Researcher: A histidine on a target helix sits where the two chains of this antibody Fv meet. The target is a HEAT-repeat protein from Candidatus Micrarchaeota, possibly a single domain of it.

Target sequence: MNDVIAVLIKKLSSKSVLERKEAIRGLKQHMGNSHMARLSLDYISEHDPSYTIRNLARQALPTQEKTPIWERTHVFSTEG

Starting design: VH: QVQLTESGPGLVAPSQSLSITCTVSGFYFFLLADHWVRQPPGKGLEWLVVIWQNEDKDYNSALKSRLSISKDNSKSQVFLKMNSLQTDDTAMYYCARGLFLEYWGQGTTLTVSS VL: DIELTQSPATLSVTPGDSVSLSCRASQSVDDVLHWYQQKSHESPRLLIKYASKLDSGIPSRFSGSGSGTDFTLSINSVETEDFGMYFCQQGDYHSYTFGGGTKLEIK

Here is the predicted structure of the unmutated complex.
């Protein structure tokens, strides 16, 4: 249980992009029942030097809603 | 909240070895890397060494032959050892944590003097 | 080894002025460049990550730009609390390098 998550978190230190991708996919599967998996993905989404890895981690996080482009426009200025 | 605290000998004679400990507290999850950085009085920052969670290490190439780093996860401690000290090793020594040094300790002063 | 050259070495300004600090890398670092502030008798504090992204809690008067080899930290309307040293830093999983720093001081 915690051993699996610890192994995955250690793989986030790999210099191999492929190993870091694998770790992110594994942590995603445990995010619903592990606070550490969620915090690790949140950290990587902001801090990994690879754009691809940051994006993959961000896509795994449930707190991000996919906001359509049209929803990001000028609507906020007038609708209280 | 993450806090890092360095402790070391303060004053050391030339040719001796430095041993400094970084103790991490208040940490609710571990970050991927621990670093040592030094700053001579009135000068800039010099990165020394990193230890990764998988225990891989990377060193400042100019100082590699004199540096070693280790950690004890059960005590939340990271250790720096530096051999063959000279007066120009006098500096503030910081530990830092994160992939690009997001969290810093308060630093501990090392003076190398006869 | 990647060298980072910061310029100018010292900027003397009056509060309310806007300033720009330069960091140049000896070879491309893509966007993997970070900025730190160090006030007198304090540890460095992360300001900007990946050239342009403000760290949490950093005032919006700070901004960063650049990629590759040329990077700029800008402070719009300097406040008295902003005086101190500014360092750029590059690195990933291989090695880490700091620039020599720029001192921002009151004129």
């Amino acid at each position: 249980m915690n051993d699996v998550i610890a192994v995955l978190i250690k793989k986030l230190s790999s210099k191999s992009v492929l190993e870091r991708k694998e770790a992110i996919r594994g942590l995603k599967q445990h995010m619903g029942n592990s606070h550490m998996a969620r915090l690790s993905l949140d950290y990587i989404s902001e801090h990994d030097p690879s754009y691809t890895i940051r994006n993959l981690a961000r896509q795994a996080l449930p707190t991000q809603e996919k906001t359509p482009i049209w929803e990001r426009t000028h609507v906020f200025s007038t609708e209280g | 909240q993450v806090q890092l605290t360095e402790s070391g000998p303060g004053l050391v004679a030339p040719s001796q070895s430095l041993s400094i400990t970084c103790t991490v507290s208040g940490f609710y999850f571990f970050l991927l890397a621990d670093h040592w950085v030094r700053q001579p009085p009135g000068k800039g920052l010099e990165w020394l060494v990193v230890i990764w969670q998988n225990e891989d290490k990377d060193y400042n190439s100019a100082l590699k032959s004199r540096l070693s780093i280790s950690k004890d996860n059960s005590k939340s401690q990271v250790f720096l050892k530096m051999n063959s000290l000279q007066t120009d090793d006098t500096a503030m020594y910081y530990c830092a944590r994160g992939l690009f040094l997001e969290y810093w300790g308060q630093g501990t002063t090392l003076t190398v003097s006869s | 080894d990647i060298e980072l050259t910061q310029s100018p070495a010292t900027l003397s300004v009056t509060p309310g002025d806007s300033v720009s600090l330069s960091c140049r890398a000896s070879q491309s670092v893509d966007d993997v460049l970070h900025w730190y502030q160090q006030k007198s008798h304090e540890s460095p504090r992360l300001l900007i990550k990946y050239a342009s992204k403000l760290d949490s809690g950093i005032p919006s008067r700070f901004s960063g730009s650049g990629s590759g080899t040329d990077f700029t930290l800008s402070i719009n309307s300097v406040e008295t609390e902003d005086f101190g040293m500014y360092f750029c830093q590059q690195g990933d999983y291989h090695s880490y390098t700091f620039g020599g720093g720029t001192k921002l001081e009151i004129k």

HC and LC mark the binder's heavy and light chains, each numbered sequentially. How are designs compared?

Modeller: Each mutation is made on the best design so far, the reference, and judged against it. All structures and outcomes here come from computation rather than measurement.

Researcher: Does HC L32M bind better or worse than the starting design?

Modeller: Worse; predicted binding drops. HC Leu32, in CDR-H1, rests against target Leu12 and Tyr43. The methionine design has no reliable pose, so I can only infer that this hydrophobic patch prefers branched leucine to a longer, more flexible chain.

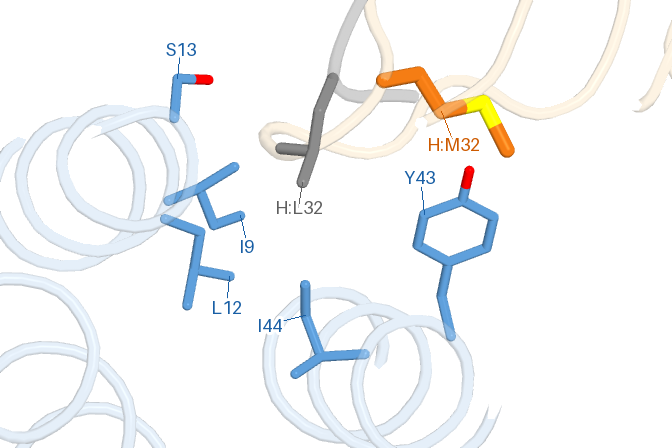
HC L32M laid onto the earlier pose near target Leu12, Tyr43 and Ile44, with the old side chain gray, the new one orange and target residues blue. These views use one predicted model apiece and draw its polar contacts as dashes; the text follows the consensus of the predictions, so the two can differ.

Researcher: Does LC Y50D weaken or strengthen the grip?

Modeller: It weakens the modelled grip. LC Tyr50, in CDR-L2, hydrogen-bonds to the backbone of target His47 and Asp48 and lies against His47, Pro49 and Arg54. With aspartate, the complex cannot be placed confidently. Losing the ring and putting a negative charge near target Asp48 could both contribute.

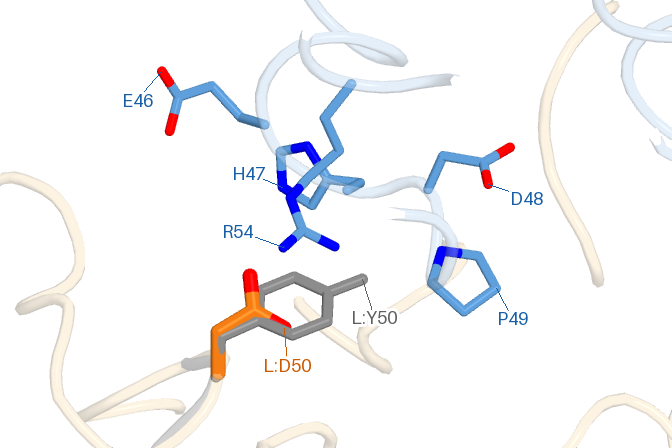
LC Y50D laid onto the earlier pose, with target His47, Asp48, Pro49 and Arg54.

Researcher: Evaluate LC Y93M: better binder, worse or equivalent?

Modeller: A better predicted binder, and the new reference. In CDR-L3, tyrosine hydrogen-bonds to target Asp48 and the Leu12 backbone and touches Lys15, Arg20 and Pro49. Methionine simply nestles against target Ser13 and Pro49. Elsewhere, HC Phe29 gains target Ile9, while LC Asp92 loses target Pro49. A flexible side chain may fit more easily, but the contacts alone don't explain the gain.

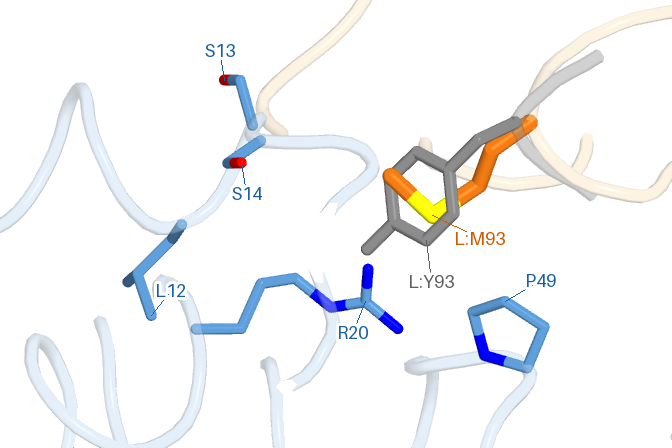
LC Y93M, with the old binder laid onto the new pose, near target Ser13, Arg20 and Pro49.

Researcher: Is LC Y50V favourable for binding?

Modeller: No, it is predicted to be strongly unfavourable, and the pose becomes uncertain. Valine has no hydroxyl for the backbone of target His47 and Asp48, and little reach toward Pro49 and Arg54. Since both charged and nonpolar replacements lose, tyrosine's ring and hydroxyl probably matter in themselves.

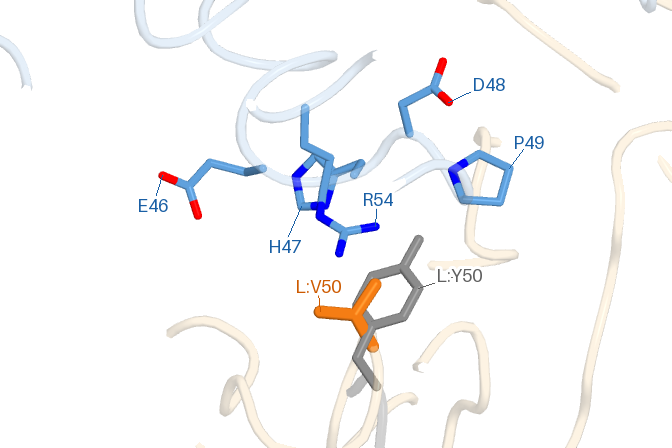
LC Y50V beside target His47, Asp48, Pro49 and Arg54.

Researcher: Would HC L99P tighten or loosen the grip?

Modeller: Loosen it greatly, by prediction. HC Leu99, in CDR-H3, presses against target Tyr43 and His47, and its backbone hydrogen-bonds to Tyr43. No dependable pose emerges with proline. It lacks an amide hydrogen and restricts the backbone, so it may disrupt both that bond and the loop's shape.

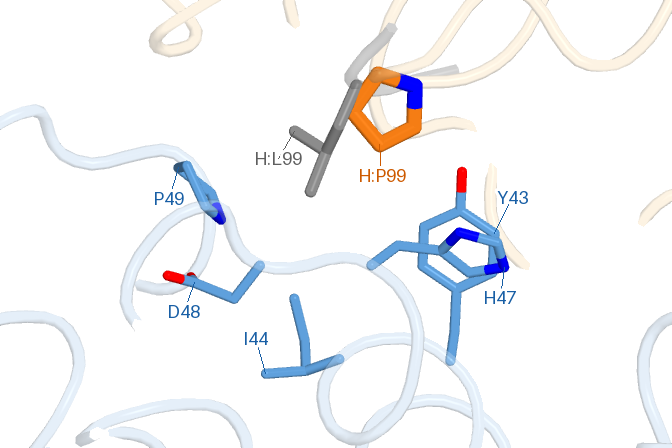
HC L99P beside target Tyr43, Ile44 and His47.

Researcher: If I order HC L31I, should I expect better or worse binding?

Modeller: Neither; predicted binding is about the same, so the reference keeps leucine. Both side chains contact target Tyr43 from CDR-H1. They share size and hydrophobicity, and this contact apparently tolerates the shifted branch.

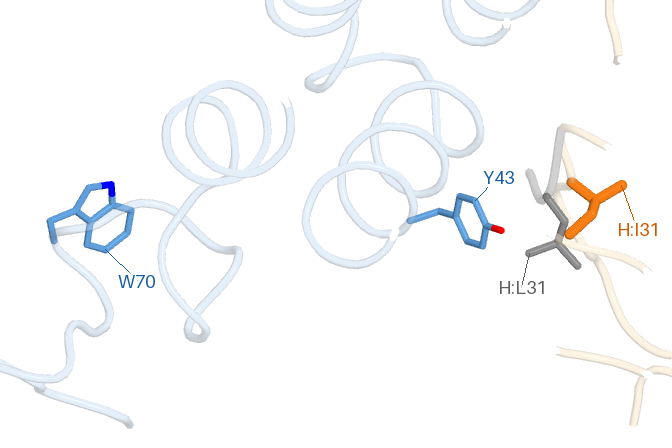
HC L31I near target Tyr43 and Trp70.

Researcher: Does HC D58G weaken or strengthen the hold?

Modeller: It is expected to weaken it. HC Asp58, in CDR-H2, forms a salt bridge with Lys15 in a target loop. Glycine removes the charge and frees the backbone. The lost pairing is the likely cost, though this design's pose is too uncertain to confirm it.

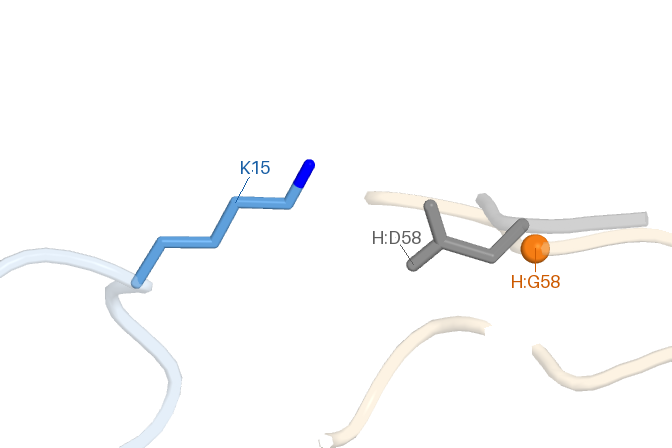
HC D58G with target Lys15.

Researcher: Is the HC F27I design better, worse or equivalent?

Modeller: Equivalent in the predictions, so phenylalanine stays. HC Phe27, in CDR-H1, has no consistent target contact, and isoleucine only grazes target His74. HC Phe29 also loses target Ile9 and Met36, which suggests those contacts contribute little.

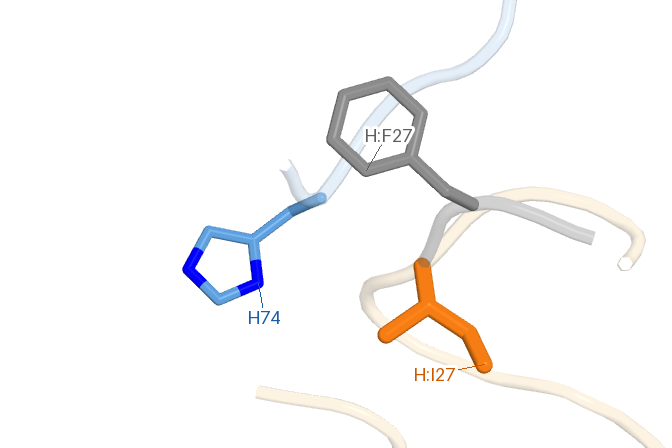
HC F27I near target His74, with the old binder laid onto the new pose.

Researcher: Is HC N54L a favourable mutation?

Modeller: No, it is unfavourable for predicted binding. This CDR-H2 asparagine sits against target Ser13. Leucine contacts target Lys10 instead, and HC Phe29 loses target Ile9. A polar amide plausibly suits the serine's surroundings better than a hydrocarbon does.

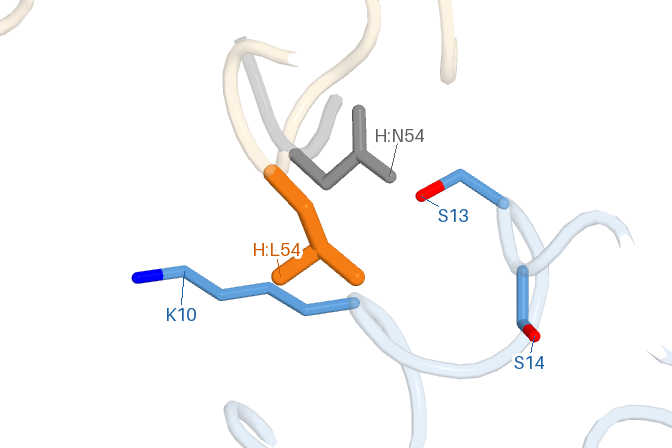
HC N54L beside target Lys10, Ser13 and Ser14.

Researcher: Would LC K53Y tighten or loosen the hold?

Modeller: Loosen it sharply, in the model. In the reference, LC Lys53 of CDR-L2 makes a salt bridge with target Glu46, which neutral tyrosine cannot replace. The new design lacks a trustworthy pose. Lost charge may be only part of the reason, since in the starting design this lysine instead lies near the like-charged target Arg58.

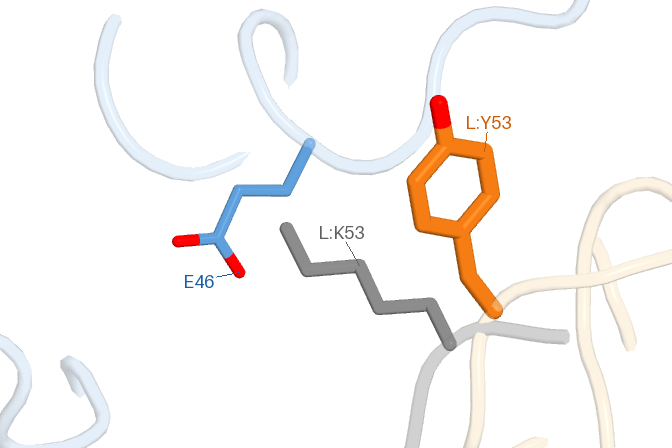
LC K53Y with target Glu46.

Researcher: Does LC M93V bind better or worse than the reference?

Modeller: Worse; computed binding falls, and the docking is unresolved. Methionine reaches target Ser13 and Pro49, which short, beta-branched valine may not. As methionine also outperforms tyrosine, I infer that this position favours length without a bulky ring.

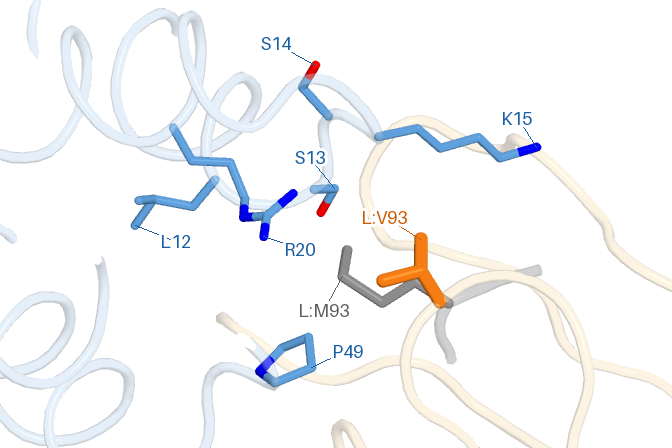
LC M93V near target Ser13, Lys15, Arg20 and Pro49.

Researcher: Does HC W52F weaken or strengthen the grip?

Modeller: It strengthens the predicted grip, and joins LC Y93M in the reference. The CDR-H2 tryptophan only brushes target Ser13 and Lys15, whereas phenylalanine settles against Ser13. HC Phe27 gains target Thr73 and HC Asn54 gains target Lys10, while HC Phe29 loses target Ile9 and Met36. The smaller ring may let the loop seat more closely.

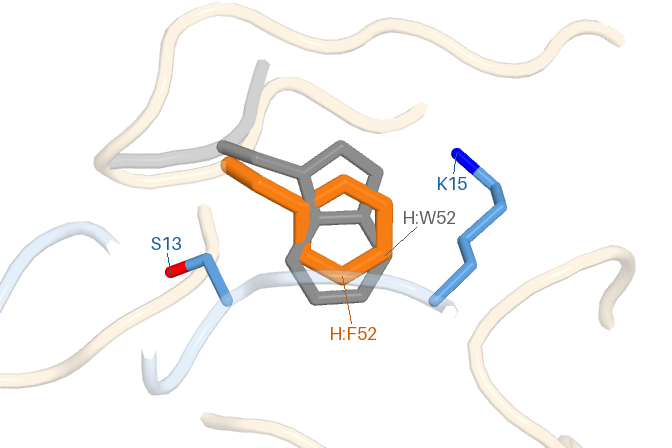
HC W52F beside target Ser13 and Lys15.

Researcher: Evaluate LC G91I: better, worse or equivalent?

Modeller: A far worse predicted binder, with no well-defined pose. LC Gly91, in CDR-L3, scarcely reaches target Pro49, so direct contacts don't explain the drop. Isoleucine might crowd neighbouring binder residues or prevent a backbone shape that glycine allows.

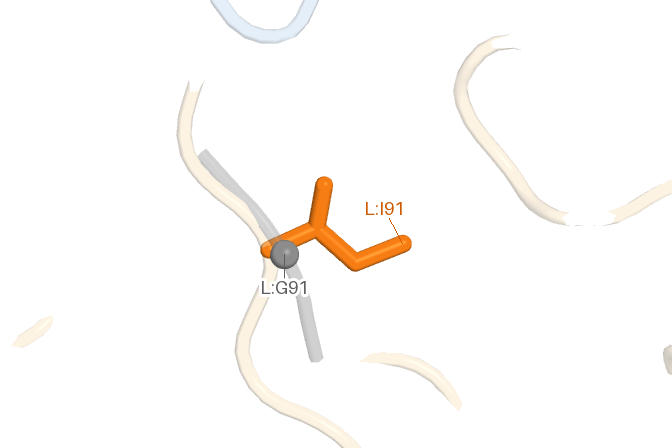
LC G91I, with no target residue close enough to be drawn.

Researcher: Is HC F100T favourable for binding?

Modeller: Yes, it is predicted to be favourable, and the reference takes it on. In CDR-H3, phenylalanine leans on target His47. Threonine keeps that contact and adds a hydrogen bond to it. LC Lys49 also gains target His47, while HC Phe27 loses target Thr73. A small hydroxyl-bearing side chain probably complements the polar imidazole better.

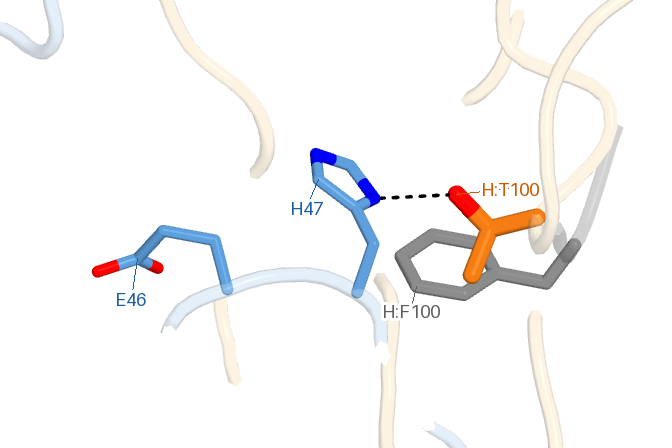
HC F100T beside target Glu46 and His47.

Researcher: Would HC L32P tighten or loosen the grip?

Modeller: Loosen it, as modelled, so leucine stays. Leucine now touches target Leu12, Tyr43 and Ile44, while proline keeps only Tyr43. HC Phe30 gains target Tyr43, but HC Phe52 loses target Ser13, and HC Asn54 trades its hydrogen bonding with that serine for a bond to the serine's backbone. Taken with the methionine result, this suggests that leucine's shape matters beyond its hydrophobicity.

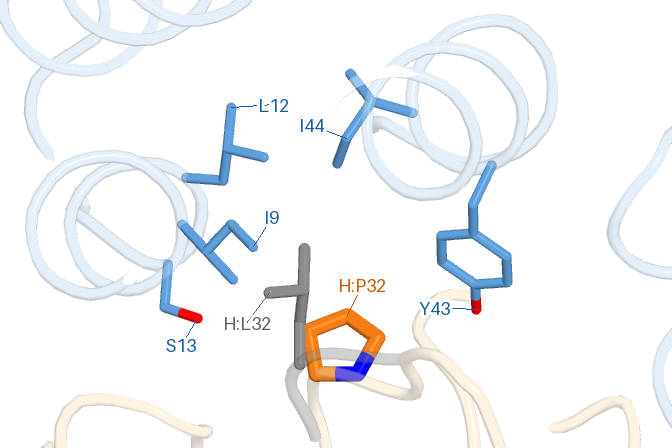
HC L32P near target Leu12, Ser13, Tyr43 and Ile44.

Researcher: Which design is best overall?

Modeller: The one carrying HC W52F/F100T and LC Y93M. It is predicted to bind far better than the start, and its interface is modelled with confidence.

Final design: VH: QVQLTESGPGLVAPSQSLSITCTVSGFYFFLLADHWVRQPPGKGLEWLVVIFQNEDKDYNSALKSRLSISKDNSKSQVFLKMNSLQTDDTAMYYCARGLTLEYWGQGTTLTVSS VL: DIELTQSPATLSVTPGDSVSLSCRASQSVDDVLHWYQQKSHESPRLLIKYASKLDSGIPSRFSGSGSGTDFTLSINSVETEDFGMYFCQQGDMHSYTFGGGTKLEIK

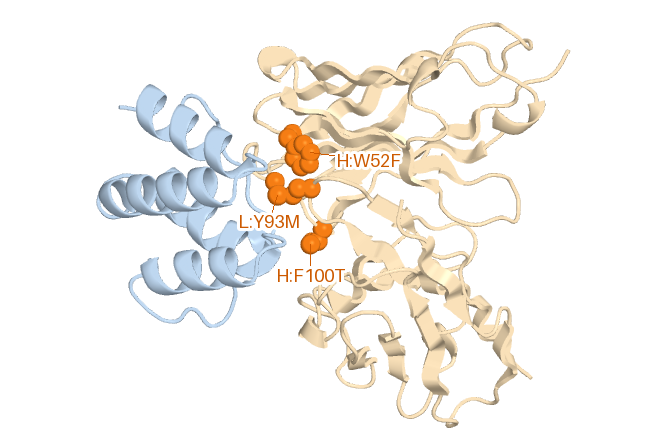
The whole final complex, with the target pale blue, the binder pale orange and the side chains of HC W52F/F100T and LC Y93M as orange spheres.

Researcher: What does this target want from a binder?

Modeller: Around target Tyr43, His47 and Pro49, the predictions favour close packing combined with hydrogen bonds. That means leucine at HC 32 and HC 99, a small polar threonine at HC 100, and tyrosine at LC 50. HC Glu102 also hydrogen-bonds to target Tyr43 and His47, though no mutation tests it. HC 31 accepts leucine or isoleucine.

Around target Ser13, they favour a modest ring at HC 52, a polar amide at HC 54 and flexible methionine at LC 93. They also favour keeping HC Asp58 opposite target Lys15, and keeping LC Lys53, although its salt bridge is absent from the final model.

They argue against proline at HC 32 or HC 99, methionine at HC 32, short replacements for LC Tyr50 or LC Met93, and a bulky side chain in place of LC Gly91.